Designing a minibinder against the cellobiose-specific EIIB component of the PTS system

Target sequence: MAERTIMLVCAAGMSTSLLVSKMQKAAEAEGIDADIFATAASDADAKLAEKNPDILMLGPQVRYMLSDFQKRVDIPVEVINMQDYGMMNGEKVLKEAEASIAKAN

Starting binder sequence: SRIERLERQIERLERRAERLGLDPELLLDFLDLLILYVFNPELIRDRNFQRDQRNHFRREGYSRREIRDFVRRMGDDDFEDIFDLIMDQ

A model of the two together, with the target as the first chain:
């Protein structure tokens, strides 16, 4: 089991896959053992049950779901910064996720 | 600021799609493209990117007519422009 599991809920498609790939590369470069993946909003509950992530990161397009997820789970739930998402800054998104996990522990 | 205007636009579009019962997956695809084009304007001229997005919609099972009807009901100028870029090659 990876030391960290980071789940993203975003739109389907290329941008989400690229962001995850950049986060994975940042984790590898820093020696962080992380399982990082994205799923569609419609699959989120199943993936939460399957993967038991340490944090749920929401794309800015699904920001409206924030309070609903916060009511349903006991882990940190956060919206990815708009600029970091749009620029595909995987390093900054990963650092935010790690900081939030550390604070929750 | 540009980010604040984009955030307000996204919220408006989400409320409209919910109110009208429009396809949420199509909404998320178009919102993602909107964000991408705002932060990466060079993609407007990237024909490989446009083709890849067309192929994405086809793999998801959307017809051109379904997408056009969605875009018309959303009534957003940027969504119309994105449709023209992606689907009206």
């Amino acid at each position: 089991m990876a030391e960290r599991t980071i789940m993203l809920v975003c739109a389907a498609g290329m941008s989400t896959s690229l962001l995850v790939s950049k986060m994975q590369k940042a984790a590898e470069a820093e020696g962080i053992d992380a399982d990082i993946f994205a799923t569609a909003a419609s699959d989120a509950d199943a993936k939460l049950a399957e993967k038991n992530p340490d944090i749920l990161m929401l794309g800015p397009q699904v920001r409206y779901m924030l309070s609903d997820f916060q009511k349903r789970v006991d882990i940190p739930v956060e919206v990815i910064n708009m600029q970091d998402y749009g620029m595909m800054n995987g390093e900054k998104v990963l650092k935010e996720a790690e900081a939030s996990i550390a604070k929750a522990n | 600021s540009r980010i604040e205007r984009l955030e307000r636009q996204i919220e408006r579009l989400e409320r409209r799609a919910e109110r009208l019962g429009l396809d949420p997956e199509l909404l998320l695809d178009f919102l993602d493209l909107l964000i991408l084009y705002v932060f990466n304007p060079e993609l407007i001229r990237d024909r490989n990117f446009q083709r890849d997005q067309r192929n994405h919609f086809r793999r998801e099972g959307y017809s051109r007519r379904e997408i056009r009807d969605f875009v018309r009901r959303m009534g957003d100028d940027d969504f119309e422009d994105i449709f023209d870029l992606i689907m009206d090659q």

Every structure here is computed, and the effect of each mutation is inferred from a predicted complex rather than measured.

In which direction does L28->F/I35->V shift predicted affinity? In the starting binder, L28 rests on target Q61 and V62, and I35 on target M82, both from helix 2. Downward, so the starting design remains the current lead. V35 still meets target M82, but F28 trades target Q61 for Y64. The ring may fit poorly here, though the shorter valine could also be responsible.

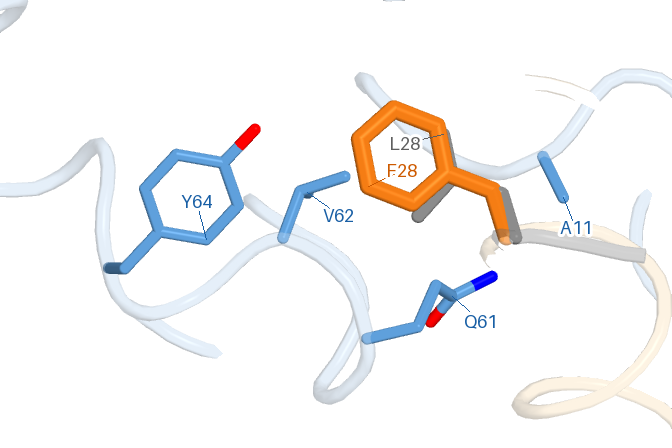
L28->F near target A11, Q61, V62 and Y64, with the old side chain gray, the new one orange and target residues blue. Each close-up shows one of several predicted models, with close polar atoms joined by dashes; only those that persist from model to model count as bonds in the text.

Should we expect D52->K to change binding or leave it intact? Binder D52, in helix 4, lies against target M14. Predicted binding is essentially intact, and the lead stays. Lysine touches the same methionine, which suggests that this contact cares little about charge.

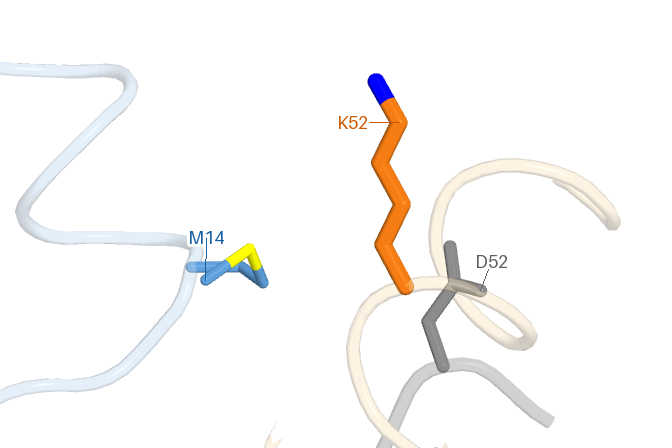
D52->K beside target M14.

Does I10->M weaken or strengthen binding? Binder I10, in helix 1, contacts target M82. It strengthens predicted binding, and this design becomes the current lead. M10 keeps target M82 and also reaches R63, while binder E14 leaves target Y64 to form a salt bridge with R63. Methionine is longer than isoleucine and unbranched, which probably lets it span both target side chains.

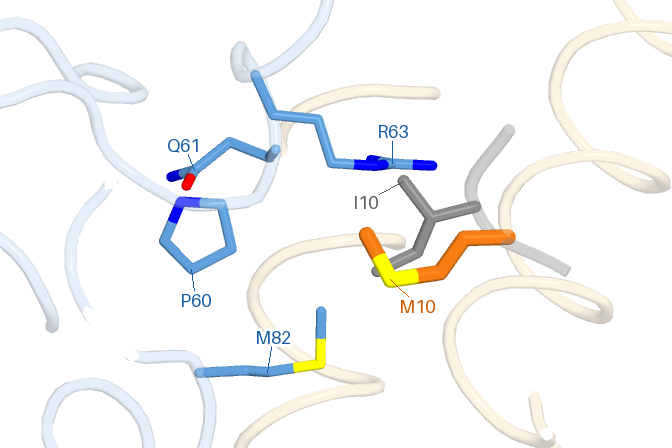
I10->M with target P60, Q61, R63 and M82.

Which way does E11->D move affinity? Binder E11, in helix 1, only grazes target R63. Neither way: predicted affinity is about level, and the mutation is not kept. D11 does form a salt bridge with target R63. Binder E14 already pairs with that arginine, so a second acid may add little.

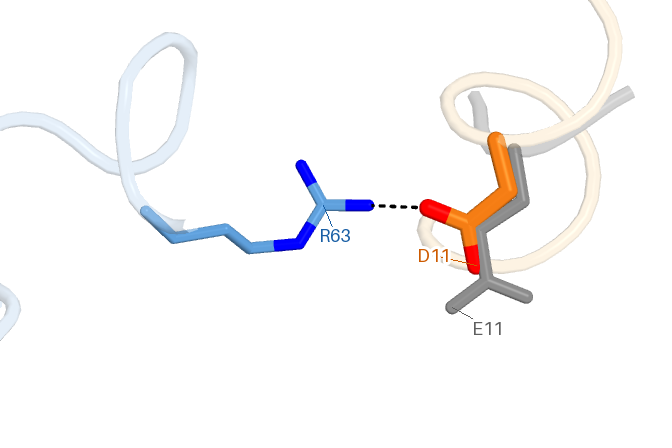
E11->D beside target R63.

Would you expect H56->D to alter binding? Binder H56, in helix 4, hydrogen-bonds to the backbone of target A12 and leans on G13. Modelled binding hardly changes, and the lead holds. D56 touches target M14 and bonds to its backbone instead, apparently an even exchange.

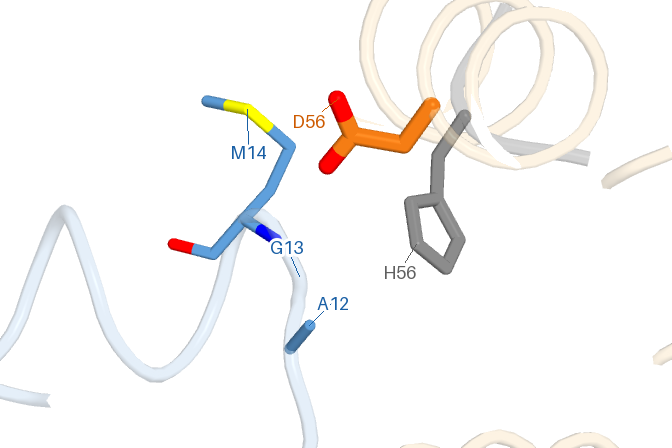
H56->D with target A12, G13 and M14.

Is binding weaker or stronger with D32->I/L36->T/N40->F/H56->L? Binder D32, in helix 2, hydrogen-bonds to target S15 and Y85, and L36 lies on target G86. Binder N40, in the following loop, and H56 bond to the backbones of target G86 and A12, respectively. Predicted binding is far weaker, and the design is dropped. No reliable pose emerges, so the new contacts are unknown. Three hydrogen-bonding side chains have become hydrophobic, plausibly leaving polar target groups without partners.

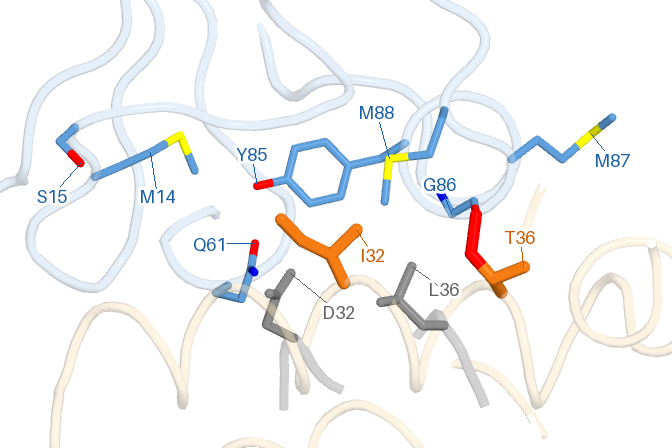
D32->I/L36->T with target M14, S15, Q61, Y85 and G86.

Where does M10->V/L28->F/I35->G/L36->R take affinity? Binder M10 touches target R63 and M82, L28 touches Q61 and V62, I35 touches P60, M82 and Y85, and L36 touches G86. Predicted affinity drops steeply, so the lead stays. Again the binder cannot be placed with confidence. Four hydrophobic contacts change together, and glycine can destabilize a helix, but no single cause can be picked out.

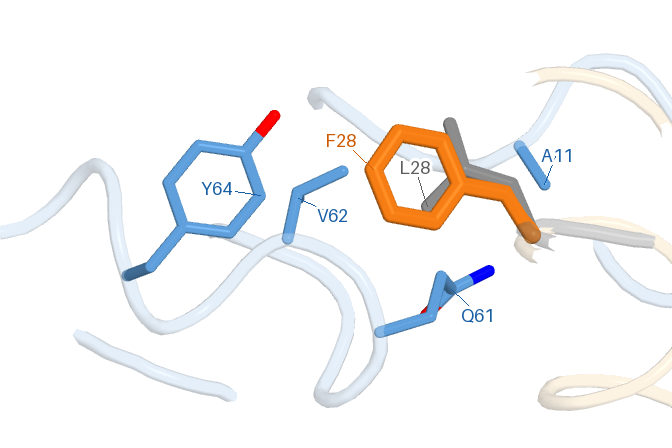
L28->F laid onto the earlier design's pose, near target A11, Q61, V62 and Y64.

Should R19->A/L28->A/D29->V/H56->Y leave binding intact? Binder R19 has no lasting target contact, L28 sits on target Q61 and V62, D29 skims A11, and H56 bonds to the A12 backbone. No, predicted binding worsens, and none of these is kept. Binder A19 stays clear of the target, A28 and V29 only brush it, and Y56 rests on target A12 and G13 without the hydrogen bond. Losing that bond or the leucine's bulk could explain the decline.

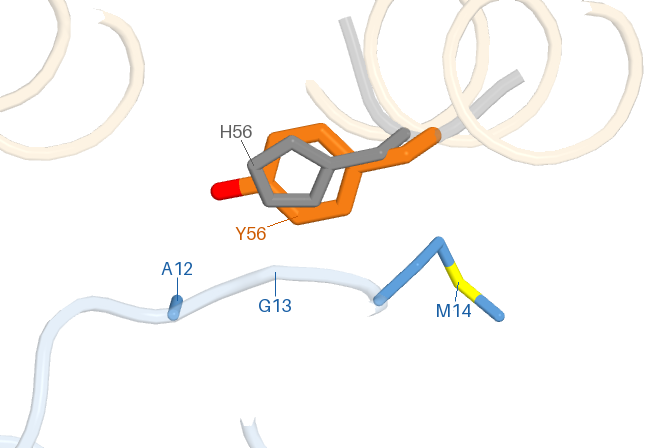
H56->Y with target A12, G13 and M14.

Does M10->I/A17->G strengthen or weaken binding? Binder M10 spans target R63 and M82, while A17, also in helix 1, makes no steady contact. It weakens predicted binding, and the lead is unchanged. I10 reaches only target M82, and binder E14 loses its salt bridge to R63. This mirrors the earlier gain from methionine, although G17 may also loosen the helix.

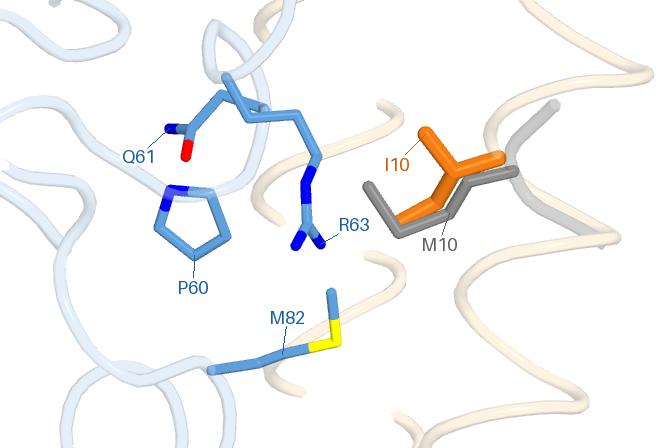
M10->I with target P60, Q61, R63 and M82.

In which direction does I3->E/E11->N/D29->R/H56->D push affinity? Binder I3, E11 and D29 just graze target Q83, R63 and A11, respectively, and H56 bonds to the target A12 backbone. Upward in the prediction, and all four enter the new lead. Binder N11 hydrogen-bonds to target R63, while E3, R29 and D56 bond to the backbones of target Q83, A12 and M14. Binder E7 also gains a salt bridge to R63, and L36 reaches target M88. Turning glancing contacts into hydrogen bonds probably helps. H56->D was neutral alone, and the others' shares cannot be separated.

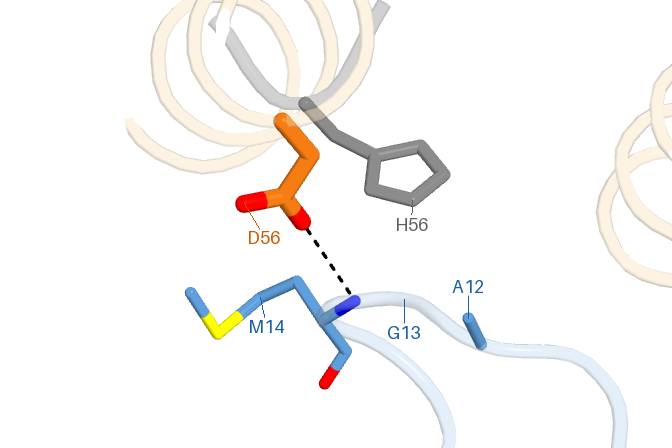
H56->D with target A12, G13 and M14.

Should we expect D88->N to change binding? Binder D88 sits in the loop at the chain's end, with no steady target contact. Predicted binding stays much the same, and the mutation is left behind. N88 is equally uninvolved. A few contacts elsewhere lapse, including binder R29's bond to target A12, without evident cost.

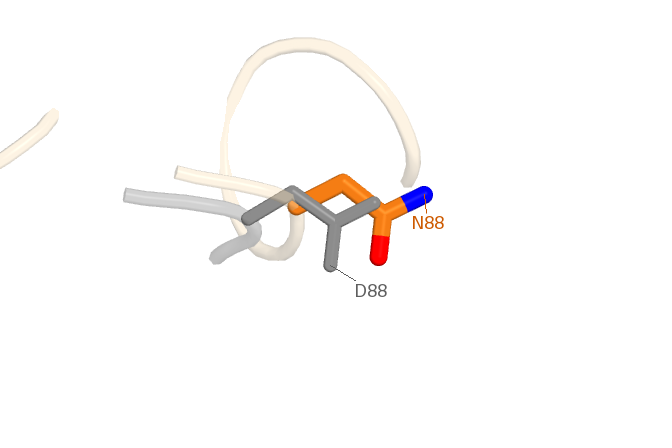
D88->N, with no target residue close enough to draw.

Does M10->Q/E14->K loosen or tighten binding? Binder M10 lies on target R63 and M82, and E14 pairs with R63. Modelled binding is much looser, so the lead stands. Q10 makes only faint contacts, K14 bonds to the target Q61 backbone, and binder N11 loses R63. A polar amide replacing methionine and a positive charge near the arginine are both plausible causes.

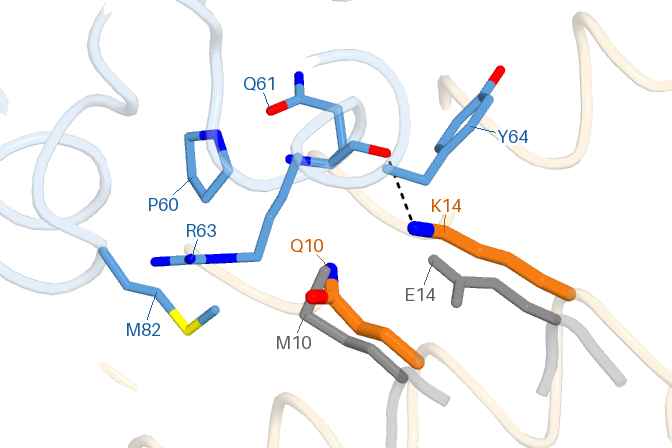
M10->Q/E14->K with target P60, Q61, R63, Y64 and M82.

Which way does N11->D/L28->Y send affinity? Binder N11 hydrogen-bonds to target R63, and L28 covers target Q61 and V62. Predicted affinity falls, and the design is set aside. D11 forms a salt bridge with R63, while Y28 touches target V62, Y64 and M65 and hydrogen-bonds to Y64. Like phenylalanine, however, it gives up target Q61. Since aspartate at binder position 11 was tolerated earlier, the ring is the likelier cause.

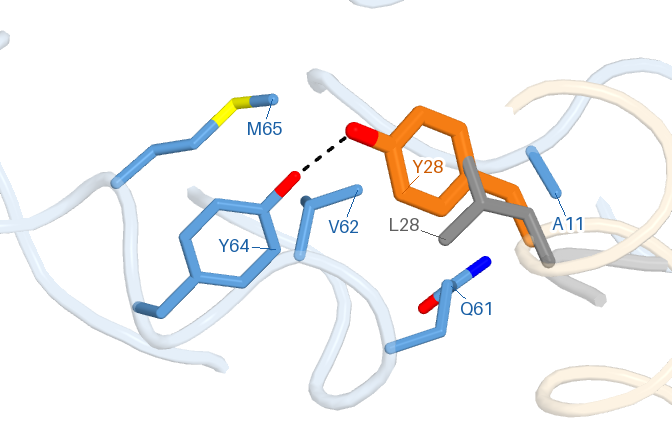
L28->Y with target A11, Q61, V62, Y64 and M65.

Would N11->D/L28->A/R29->A/E60->A preserve binding or change it? Binder N11 bonds to target R63, L28 meets Q61 and V62, R29 bonds to the A12 backbone, and binder E60, in helix 4, skims A12. Predicted binding becomes far worse, and the lead remains. D11 pairs with R63, but A28 reaches only target A11, A29 scarcely does that, and A60 has no steady contact. Trimming two neighbors on helix 2 likely removes much of their hold on the target's loops.

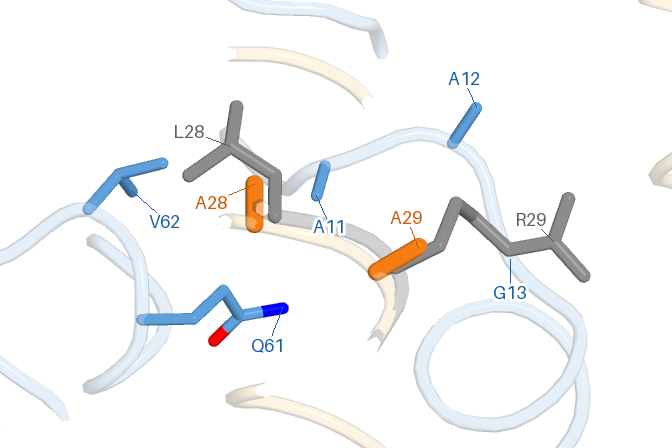
L28->A/R29->A with target A11, A12, G13, Q61 and V62.

Does L6->E/L36->D weaken or strengthen binding? Binder L6, in helix 1, rests on target M82, and L36 on target G86 and M88. It greatly weakens predicted binding, so neither is kept. E6 nearly loses M82, and D36 leaves both partners to hydrogen-bond with target S15. Acids are costly to strip of water and probably substitute poorly for leucines against these methionines.

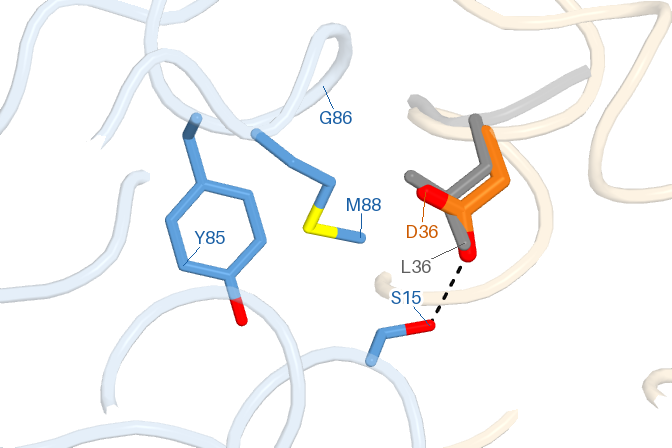
L36->D with target S15, Y85, G86 and M88.

Does E14->Q/L28->A move affinity up or down? Binder E14 forms a salt bridge with target R63, and L28 contacts target Q61 and V62. Down, as predicted, leaving the lead in place. Q14 turns to target Y64, and A28 touches only target A11. Binder M10 and N11 also lose R63, and D32 loses a hydrogen bond to target Q61. The missing charge and the missing bulk could each matter.

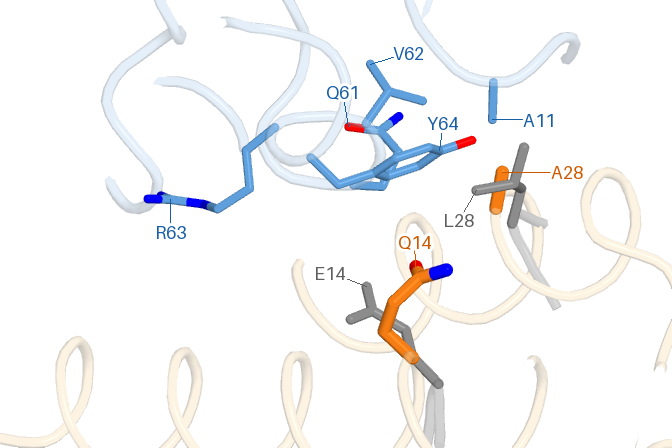
E14->Q/L28->A with target A11, Q61, V62, R63 and Y64.

Should we expect E3->I/N11->E/R29->V/F39->Y to leave binding intact? Binder E3, N11 and R29 hydrogen-bond to target Q83, R63 and A12, while F39, in helix 2, covers target M82, Q83 and G86. No, predicted binding declines, and the lead holds. Y39 keeps the same partners, but all three hydrogen bonds vanish, as does binder E7's salt bridge. Those polar losses seem a likelier explanation than the added hydroxyl.

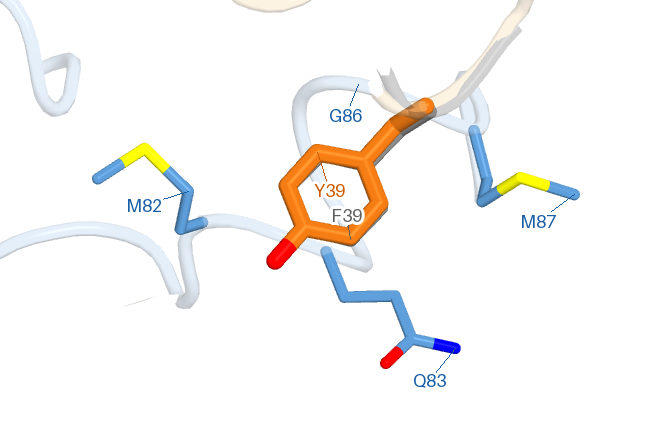
F39->Y with target M82, Q83, G86 and M87.

Is binding stronger or weaker after E3->L/L36->I/F39->T/N40->Q? Binder E3 and N40 bond to the backbones of target Q83 and G86, L36 touches G86 and M88, and F39 covers M82, Q83 and G86. It is predicted to be much weaker, and the design is dropped. L3 loses its bond, and I36 keeps only M88. T39 and Q40 both bond to the G86 backbone, but T39 leaves M82 and Q83. Losing the broad ring may be costly, though it is not tested alone.

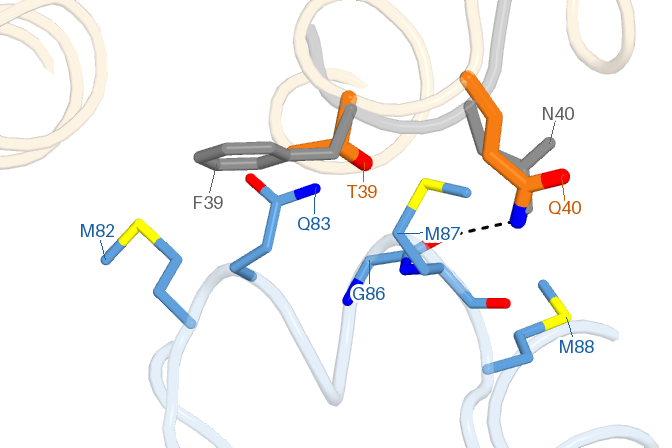
F39->T/N40->Q with target M82, Q83, G86, M87 and M88.

In which direction does L28->I/D52->G shift affinity? Binder L28 sits on target Q61 and V62, and D52 on target M14. Predicted affinity rises, and both mutations join the lead. I28 keeps both partners and adds target A11, binder D32 settles against A11 and Q61, and G52 hardly reaches M14. Binder E3 loses its hydrogen bond. Isoleucine may fit where alanine falls short and rings shift aside, but the glycine could share the credit.

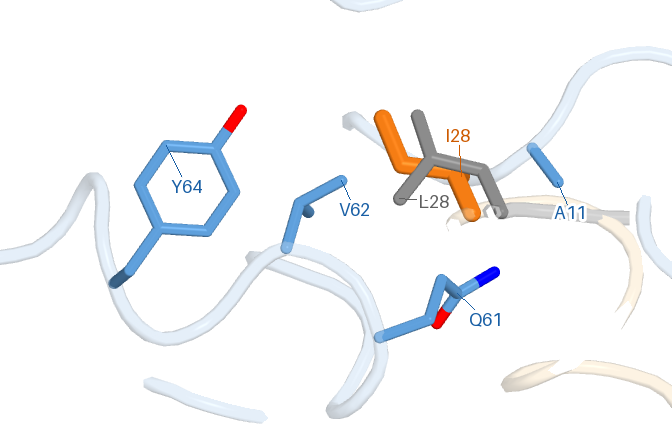
L28->I with target A11, Q61, V62 and Y64.

This design is the best overall, with a confidently modelled interface and far better predicted binding than the start. It carries I3->E/I10->M/E11->N/L28->I/D29->R/D52->G/H56->D.

Final binder sequence: SREERLERQMNRLERRAERLGLDPELLIRFLDLLILYVFNPELIRDRNFQRGQRNDFRREGYSRREIRDFVRRMGDDDFEDIFDLIMDQ

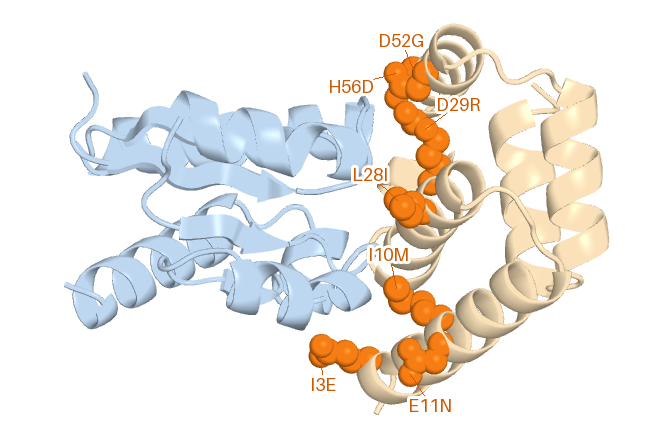
The final complex, with the target pale blue, the binder pale orange and side chains that differ from the start as orange spheres.

What does this target want from a binder? The predictions favor hydrophobic cover for target M82, Q83, G86 and M88, supplied by binder L6, M10, I35, L36 and F39. Methionine at binder position 10 is the only gain shown in isolation. At position 28, they favor a medium aliphatic side chain against target A11, Q61 and V62.

They also favor polar partners around that core. Binder E7, N11 and E14 engage target R63, and D32 hydrogen-bonds to target S15, Q61 and Y85. Binder R29, N40 and D56 bond to the target backbone at A12, G86 and M14. Binder positions 52 and 88 appear tolerant.

Designs fare worse in the predictions when they carry alanine or a ring at binder position 28, small or charged replacements in the hydrophobic core, no acid at position 14, or hydrophobic residues in place of hydrogen-bonding ones. Most of these warnings rest on combined mutations, so they are less certain for any one position.